Client: What surface does this nanobody cover on its target, a VOC domain-containing protein?

The target sequence: MNLNQITVAVTDVPRAIRFYQQLGLQLIVESLPDYARFCCPDGQASFSLSRAEQVPASQTLIYFECAELDQTVARLQAQGIEFSMLPTDQPWLWREAYLQDPDGNPLCLYHAGENRLNPPWRLN

The starting binder: QLQLVESGGGLVQAGGSMRLSCAASGSIIGKMMGWHRQAPGKQRELVAAIIRDYILYDDSVKGRFTISRDNTKNTVYLQMNSLKVEDTAVYYCARHIPGIARLTYWGQGTQVTVSS

Co-folded model of the target and the binder:
């Protein structure tokens, strides 16, 4: 199996499209007002939006890898995006920044390099 | 619920040594344990972390501080040598789950004051 797409619920698909394009995703499918799909241009994953009347709180955290995390966060801040945590080095050797989409879906922008799959404590 | 209790803080002269202890209410085997510190008016920062055989230090403490653990006592230690005034902070013990920041458990902290 290959995990390569996530769908998130949003209350306003056009608004969410503007947000995720601002993050750098490329819109590839659109069926307004109900649906949108993006590709992630730095890889092979897709990301999609479905319309819902309400977006319940979620413990699911969605991660987007950035080659230049600090530069990306600075650009997004200059465009008015608020972060709940600015880029911070974590003890698991990832550098992470946290934010939410317009509906409160939690997101992490990060950089991990080899430590994404091959941390020093990797099993096997 | 896991509890972490720090001890061993206090006042020490610059150049001196101090050892902090963090007693956990449960097993620390296989867990990522860390020490963080927070100086007045500053954000909390990582000092050292340990998981299995891997040990990580902040550059500002490399060669001066040593993290270790005793799994039979469920205790993590921070040996601090060659202390500097800038090491003055509240030191917090943490249990991390690698990759999930929101699941970190924090101790209450112990004050370390380095006088010149």
């Amino acid at each position: 199996m290959n995990l390569n797409q996530i769908t998130v619920a949003v209350t306003d698909v056009p608004r969410a499209i503007r947000f995720y394009q601002q993050l750098g995703l490329q819109l590839i499918v659109e069926s307004l007002p109900d649906y949108a799909r993006f590709c992630c241009p730095d890889g092979q994953a897709s990301f999609s939006l479905s319309r819902a009347e309400q977006v319940p709180a979620s413990q699911t955290l969605i991660y987007f890898e950035c080659a230049e995390l600090d530069q990306t966060v600075a650009r997004l801040q200059a465009q008015g995006i608020e972060f709940s945590m600015l880029p911070t080095d974590q003890p698991w050797l990832w550098r992470e920044a946290y934010l939410q989409d317009p509906d409160g879906n939690p997101l992490c922008l990060y950089h991990a390099g080899e430590n994404r799959l091959n941390p020093p404590w990797r099993l096997n | 619920q896991l509890q972490l209790v720090e001890s061993g803080g206090g006042l020490v002269q610059a150049g001196g040594s101090m050892r902090l202890s963090c007693a956990a209410s449960g097993s620390i085997i296989g867990k990522m344990m860390g020490w963080h510190r927070q100086a007045p008016g500053k954000q909390r920062e990582l000092v050292a972390a340990i998981i299995r055989d891997y040990i990580l230090y902040d550059d500002s403490v490399k060669g001066r501080f040593t993290i270790s653990r005793d799994n039979t006592k469920n205790t993590v230690y921070l040996q601090m040598n060659s202390l500097k005034v800038e090491d003055t902070a509240v030191y917090y013990c943490a249990r991390h789950i690698p990759g999930i920041a929101r699941l970190t458990y924090w101790g209450q902290g112990t004050q370390v004051t380095v006088s010149s």

Consultant: It covers a largely hydrophobic patch of loops and strands. Binder Met32 in CDR1 rests against target Pro91, Trp92 and Trp121. CDR2 meets target Pro91, Leu93, Pro120 and Trp121, while CDR3 reaches across target Trp92 to Tyr63 and Tyr98. All structures and binding outcomes here come from computation, not measurement.

Client: Would glutamate in place of Arg52, with glutamine in place of Tyr54, make the binder better?

Consultant: Probably not; it looks worse, so the start remains the incumbent, our best design so far. In CDR2, Arg52 hydrogen-bonds to the backbone of target Trp121, and Tyr54 lies against target Pro120 and Trp121. The variant cannot be placed reliably, so loss of that grip is only an inference.

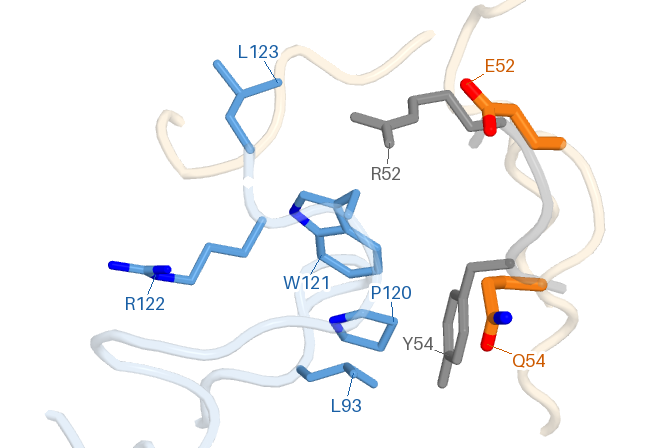
Glutamate and glutamine in place of binder Arg52 and Tyr54 near target Pro120 and Trp121, with old side chains gray, new ones orange and target residues blue. Only one of the repeated predictions is pictured each time, with dashes for its possible hydrogen bonds; the description keeps to bonds found in a majority of the models.

Client: Is my colleague right that tyrosine in place of His96 makes the binder hold the target more poorly?

Consultant: No, it is predicted to bind more strongly and becomes the incumbent. Both rings at this CDR3 position touch target Pro91 and Trp92, but the larger tyrosine may cover them better. Elsewhere, binder Ala101 gains contact with target Met85, and binder Arg102 loses its hydrogen bond to target Gln59.

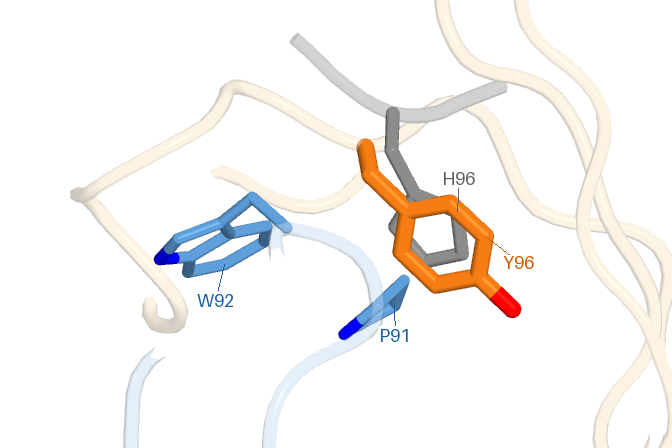
Tyrosine in place of binder His96, beside target Pro91 and Trp92.

Client: True or false: with phenylalanine in place of Tyr54 and valine in place of Ile100, the binder falls behind the incumbent.

Consultant: False; predicted binding is about the same, and neither mutation is kept. Phe54 retains the tyrosine's contacts and adds target Leu93. In CDR3, Val100 only grazes the target, as isoleucine does, and binder Ala101 loses target Met85. Small gains and losses may cancel.

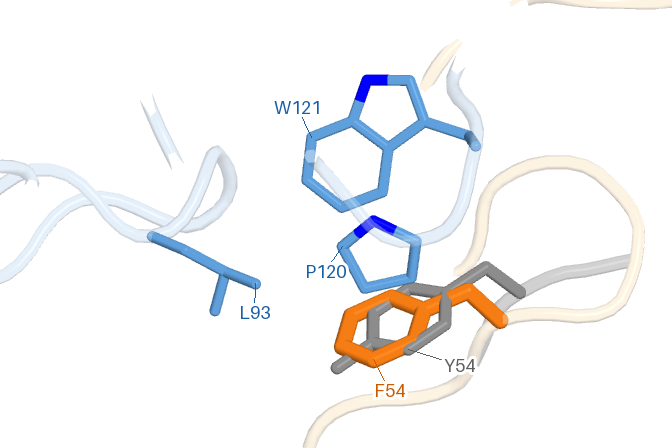
Phenylalanine in place of binder Tyr54, near target Leu93, Pro120 and Trp121.

Client: Do tyrosine in place of Ile51 and arginine in place of Gly99 undermine what the incumbent does well?

Consultant: Yes, they undermine its modelled binding. Binder position 51 still touches target Trp121. Arg99 keeps the backbone hydrogen bond to target Tyr63 and adds contact with Trp92 and Trp94. However, binder Arg52 loses its bond and packing with target Trp121, perhaps because its bulkier neighbour disturbs CDR2.

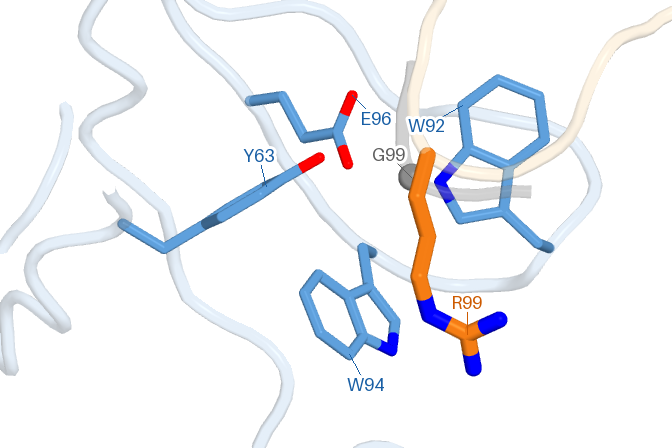
Arginine in place of binder Gly99, near target Tyr63, Trp92 and Trp94.

Client: Is binding gained or reduced with phenylalanine in place of Tyr54 and glutamate in place of Gly99?

Consultant: Gained, by prediction, and both carry forward. Phe54 again adds target Leu93. Glu99 keeps the backbone bond to target Tyr63, adds another to target Tyr98, and lies against Tyr63 and Trp94. A side chain may fill space that glycine leaves empty, though this round does not separate the mutations.

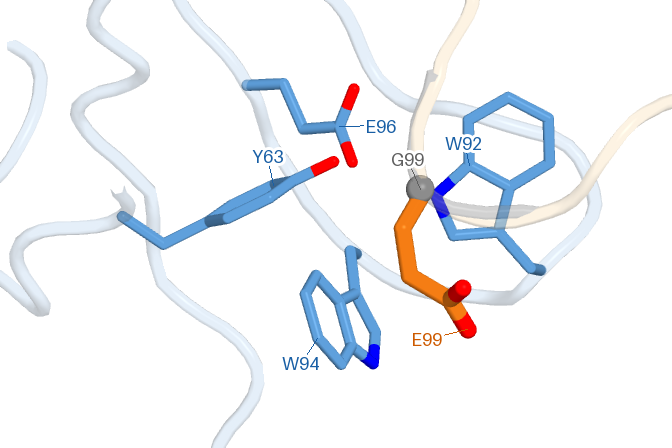
Glutamate in place of binder Gly99, near target Tyr63, Trp92 and Trp94.

Client: Classify the effect of arginine in place of Glu99 on affinity: enhancing, neutral or detrimental?

Consultant: Detrimental, with a large predicted loss. The backbone bond to target Tyr63 survives, but the bond to target Tyr98 and the packing against Tyr63 and Trp94 disappear. The long, positively charged arginine apparently fits this aromatic site much less well.

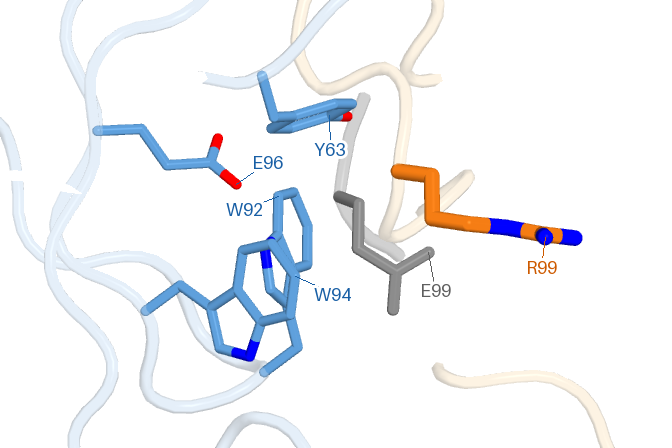
Arginine in place of binder Glu99, near target Tyr63, Trp94 and Glu96.

Client: Would alanine in place of Arg52 and isoleucine in place of Leu56 improve the binder?

Consultant: Probably not; it looks worse. The incumbent's Arg52 only brushes target Trp121 and Leu123, and alanine makes no lasting contact. Ile56, also in CDR2, meets target Pro91 and Leu93 just as leucine does. These small differences do not clearly explain the decline.

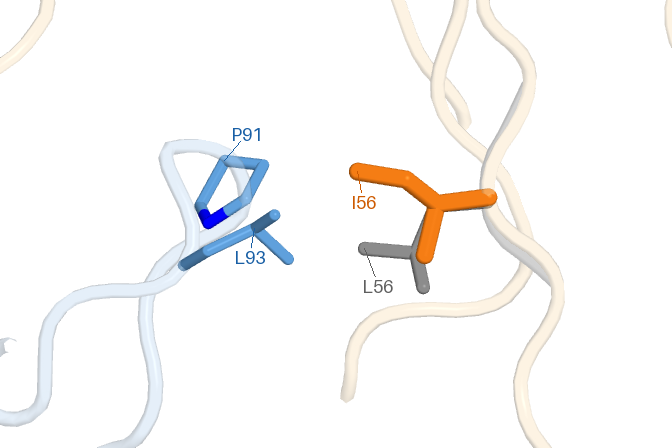
Isoleucine in place of binder Leu56, beside target Pro91 and Leu93.

Client: My colleague expects poorer binding with leucine in place of Phe54 and lysine in place of Tyr96. Do you agree?

Consultant: Yes, predicted binding is far poorer. The binder gives up the rings facing target Leu93, Pro120 and Trp121 on one side and Pro91 and Trp92 on the other. Lost aromatic packing is a plausible cause, but there is no trustworthy bound structure to confirm it.

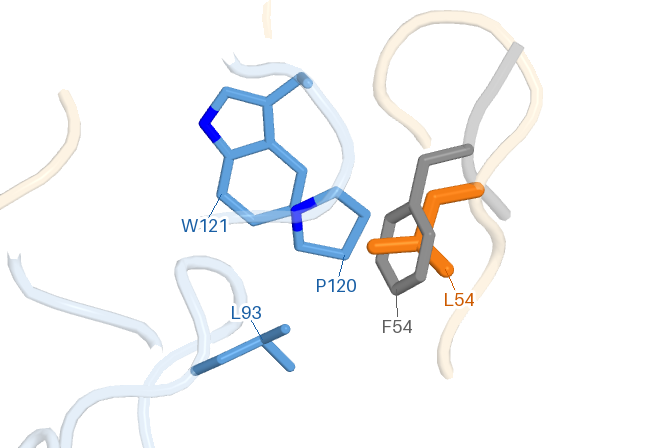
Leucine in place of binder Phe54, near target Leu93, Pro120 and Trp121.

Client: True or false: with tryptophan in place of Ile51 and isoleucine in place of Arg52, the binder no longer matches the incumbent.

Consultant: True, it is expected to bind less well. Trp51 still meets target Trp121, which Ile52 merely skims. Binder Ala101 picks up target Gln90, but binder Met32 loses Trp121. As with tyrosine, a large ring at position 51 may displace a neighbour's contact.

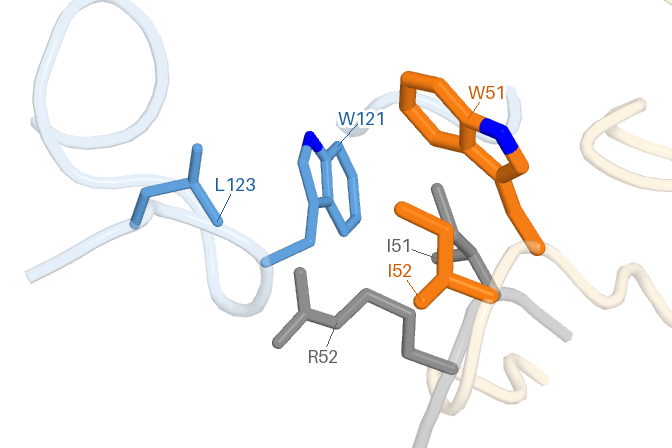
Tryptophan and isoleucine in place of binder Ile51 and Arg52, near target Trp121 and Leu123.

Client: Does leucine in place of both Phe54 and Glu99 undermine the incumbent?

Consultant: Yes, severely, according to the prediction. The original residues engage separate parts of the target, around Trp121 and Tyr63, so both holds may suffer at once. The variant's placement is too uncertain to say what either leucine touches.

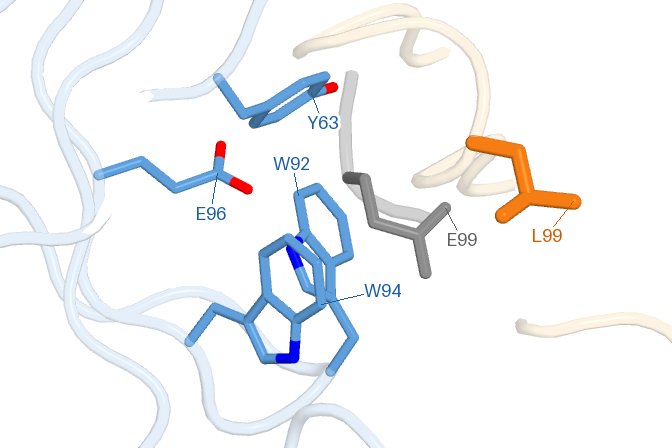
Leucine in place of binder Glu99, overlaid on the earlier design's pose near target Tyr63 and Trp94.

Client: Is binding gained or reduced with valine in place of Pro98 and tryptophan in place of Ala101?

Consultant: Reduced, in the model. In CDR3, Val98 keeps proline's contact with target Trp92. Trp101 keeps alanine's contacts with target Met85, Trp92 and Tyr98, including a backbone bond to that tyrosine, and adds Gln90. The contacts leave the loss unexplained; touching more residues need not mean fitting better.

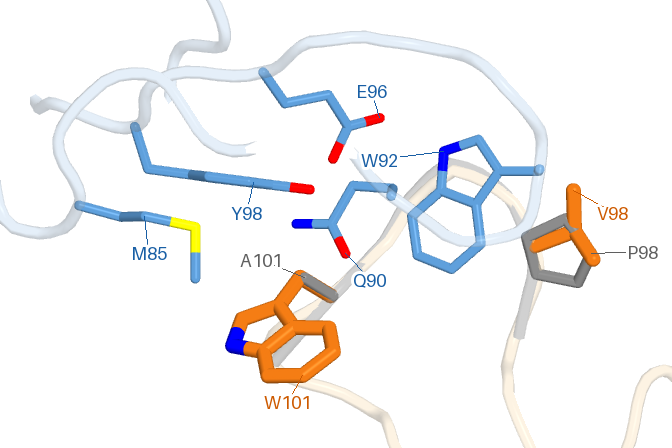
Valine and tryptophan in place of binder Pro98 and Ala101, near target Met85, Gln90 and Trp92.

Client: How would you classify aspartate in place of Tyr96 together with phenylalanine in place of Arg102?

Consultant: Strongly detrimental to computed affinity. Phe102 reaches target Tyr98, whereas arginine has no stable contact. Asp96 still touches target Pro91 and Trp92, but putting a small charged group against those nonpolar rings probably costs more than the new contact returns.

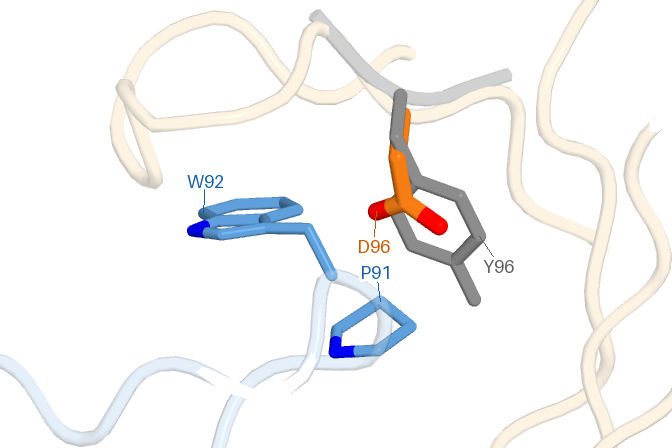
Aspartate in place of binder Tyr96, beside target Pro91 and Trp92.

Client: Would valine in place of Arg52 and leucine in place of Phe54 make the binder better?

Consultant: Probably not; it looks far worse. Val52 settles against target Trp121, but Leu54 misses Leu93. Although binder Ile51 gains target Pro91, binder Met32 loses Pro91 and Trp92, and framework Leu46 also loses Pro91. That suggests a shift spreading beyond CDR2.

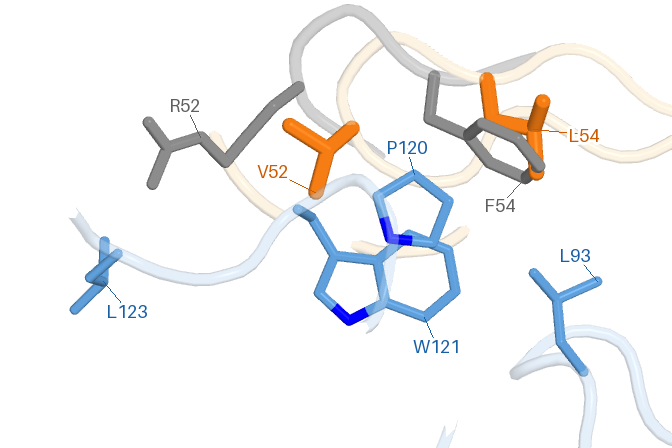
Valine and leucine in place of binder Arg52 and Phe54, near target Leu93 and Trp121.

Client: My colleague thinks valine in place of Ile100 with tyrosine in place of Arg102 weakens binding. What is your opinion?

Consultant: No, predicted binding is stronger, and this pair joins the incumbent. Val100 touches target Leu61, as isoleucine does. Tyr102 replaces an unengaged arginine with a ring lying against target Leu61 and Tyr98. That added hydrophobic contact is the likelier cause, though neither mutation is tested alone.

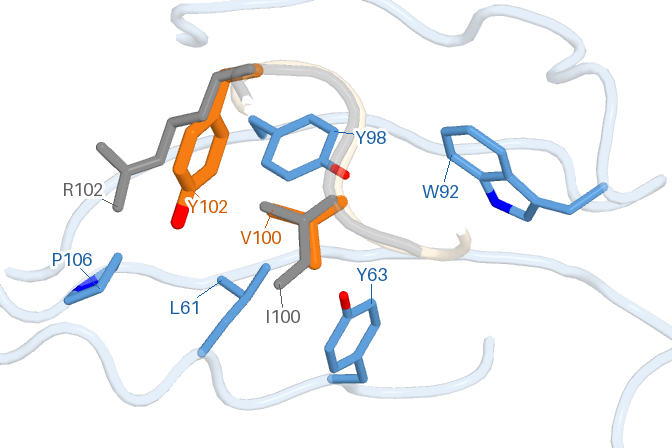
Valine and tyrosine in place of binder Ile100 and Arg102, near target Leu61 and Tyr98.

Client: True or false: alanine in place of Tyr96 and asparagine in place of Glu99 leave the binder weaker than the incumbent.

Consultant: True, much weaker by prediction. Asn99 preserves glutamate's contacts, but Ala96 keeps only target Trp92 and loses Pro91. Binder Val100 and Tyr102 also lose target Leu61, so the ring at position 96 may help position the rest of CDR3.

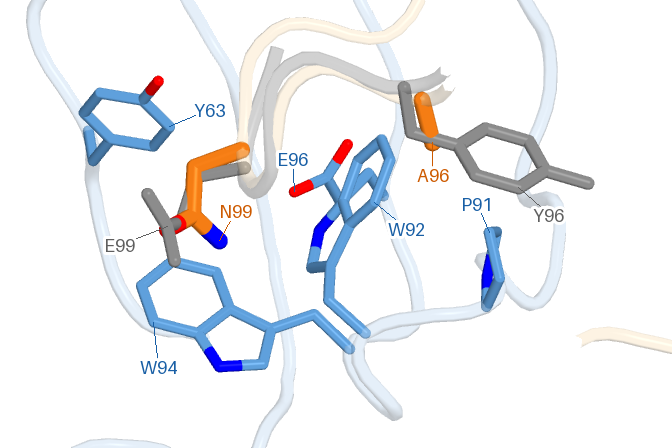
Alanine and asparagine in place of binder Tyr96 and Glu99, near target Tyr63, Pro91 and Trp92.

Client: Does leucine in place of Phe54, on its own, undermine the incumbent?

Consultant: Yes, modelled binding falls. Leucine keeps target Pro120 and Trp121 but loses Leu93, and new packing between binder Arg52 and target Trp121 does not compensate. This round isolates the mutation and suggests that the position needs a ring's reach as well as hydrophobicity.

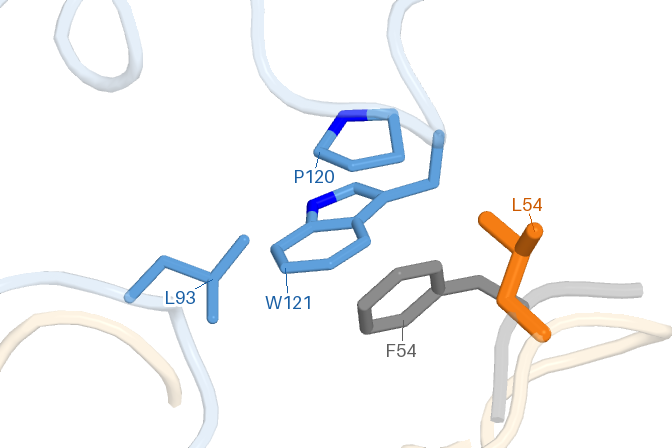
Leucine in place of binder Phe54, beside target Leu93, Pro120 and Trp121.

Client: Is binding gained or reduced with proline in place of Arg52?

Consultant: Reduced, the prediction says. Arginine's light touch on target Trp121 and Leu123 gives way to no persistent contact. That touch may matter more than it appears to, or proline may constrain the CDR2 backbone unfavorably.

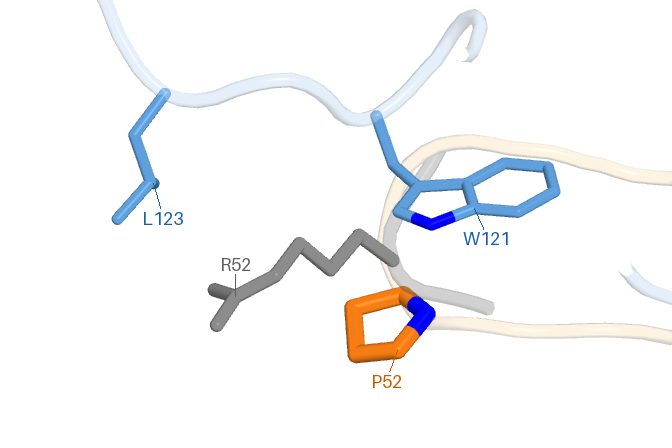
Proline in place of binder Arg52, near target Trp121 and Leu123.

Client: Classify glutamate in place of Pro98 with proline in place of Glu99: enhancing, neutral or detrimental?

Consultant: Enhancing for predicted affinity, and both are kept. Glu98 retains target Trp92 and adds packing and a hydrogen bond with Trp121. Pro99 preserves the backbone bonds to target Tyr63 and Tyr98 and nestles against Trp92 as well as Tyr63 and Trp94. The swap seems to give glutamate a bonding partner and proline an aromatic cradle.

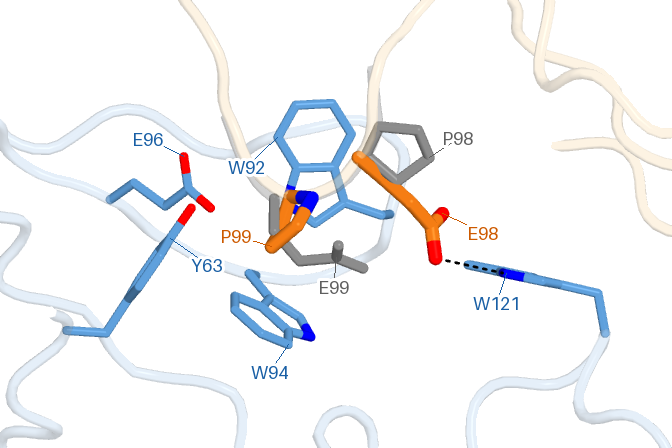
Glutamate and proline in place of binder Pro98 and Glu99, near target Tyr63, Trp92 and Trp121.

Client: Would isoleucine in place of Glu98 and leucine in place of Ala101 make the binder better?

Consultant: Probably not; it looks far worse. Ile98 touches target Trp92 and Trp121, but its side chain cannot hydrogen-bond. Leu101 adds target Gln90, while binder Leu56 loses target Leu93. The missing bond and extra bulk may both contribute.

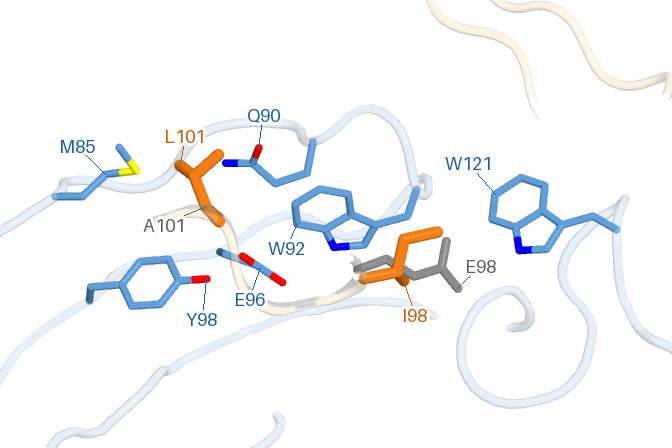
Isoleucine and leucine in place of binder Glu98 and Ala101, near target Gln90, Trp92 and Trp121.

Client: Which design ranks highest overall?

Consultant: The one carrying Phe54, Tyr96, Glu98, Pro99, Val100 and Tyr102. It is predicted to bind far better than the start, with a confidently modelled interface.

Its sequence: QLQLVESGGGLVQAGGSMRLSCAASGSIIGKMMGWHRQAPGKQRELVAAIIRDFILYDDSVKGRFTISRDNTKNTVYLQMNSLKVEDTAVYYCARYIEPVAYLTYWGQGTQVTVSS

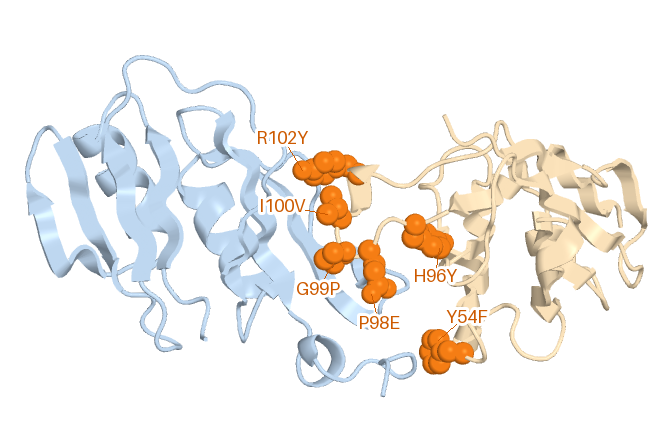
The final complex, with the target pale blue, the binder pale orange and side chains that differ from the start as orange spheres.

Client: So what does this target want from a binder?

Consultant: The predictions favor aromatic rings at binder position 54, against target Leu93, Pro120 and Trp121; at 96, against Pro91 and Trp92; and probably at 102, against Leu61 and Tyr98. They favor binder Glu98 bonding to target Trp121, paired with a compact Pro99 whose backbone bonds to target Tyr63 and Tyr98. Binder Met32, Leu46, Ile51, Leu56, Val100 and Ala101 supply the surrounding nonpolar contact, and Arg52 bonds to the backbone of target Trp121.

On the binder, they disfavor leucine at 54, arginine at 99 and proline at 52. Paired mutations also caution against other replacements of Arg52, small or charged residues at 96, and extra bulk at 51 or 101.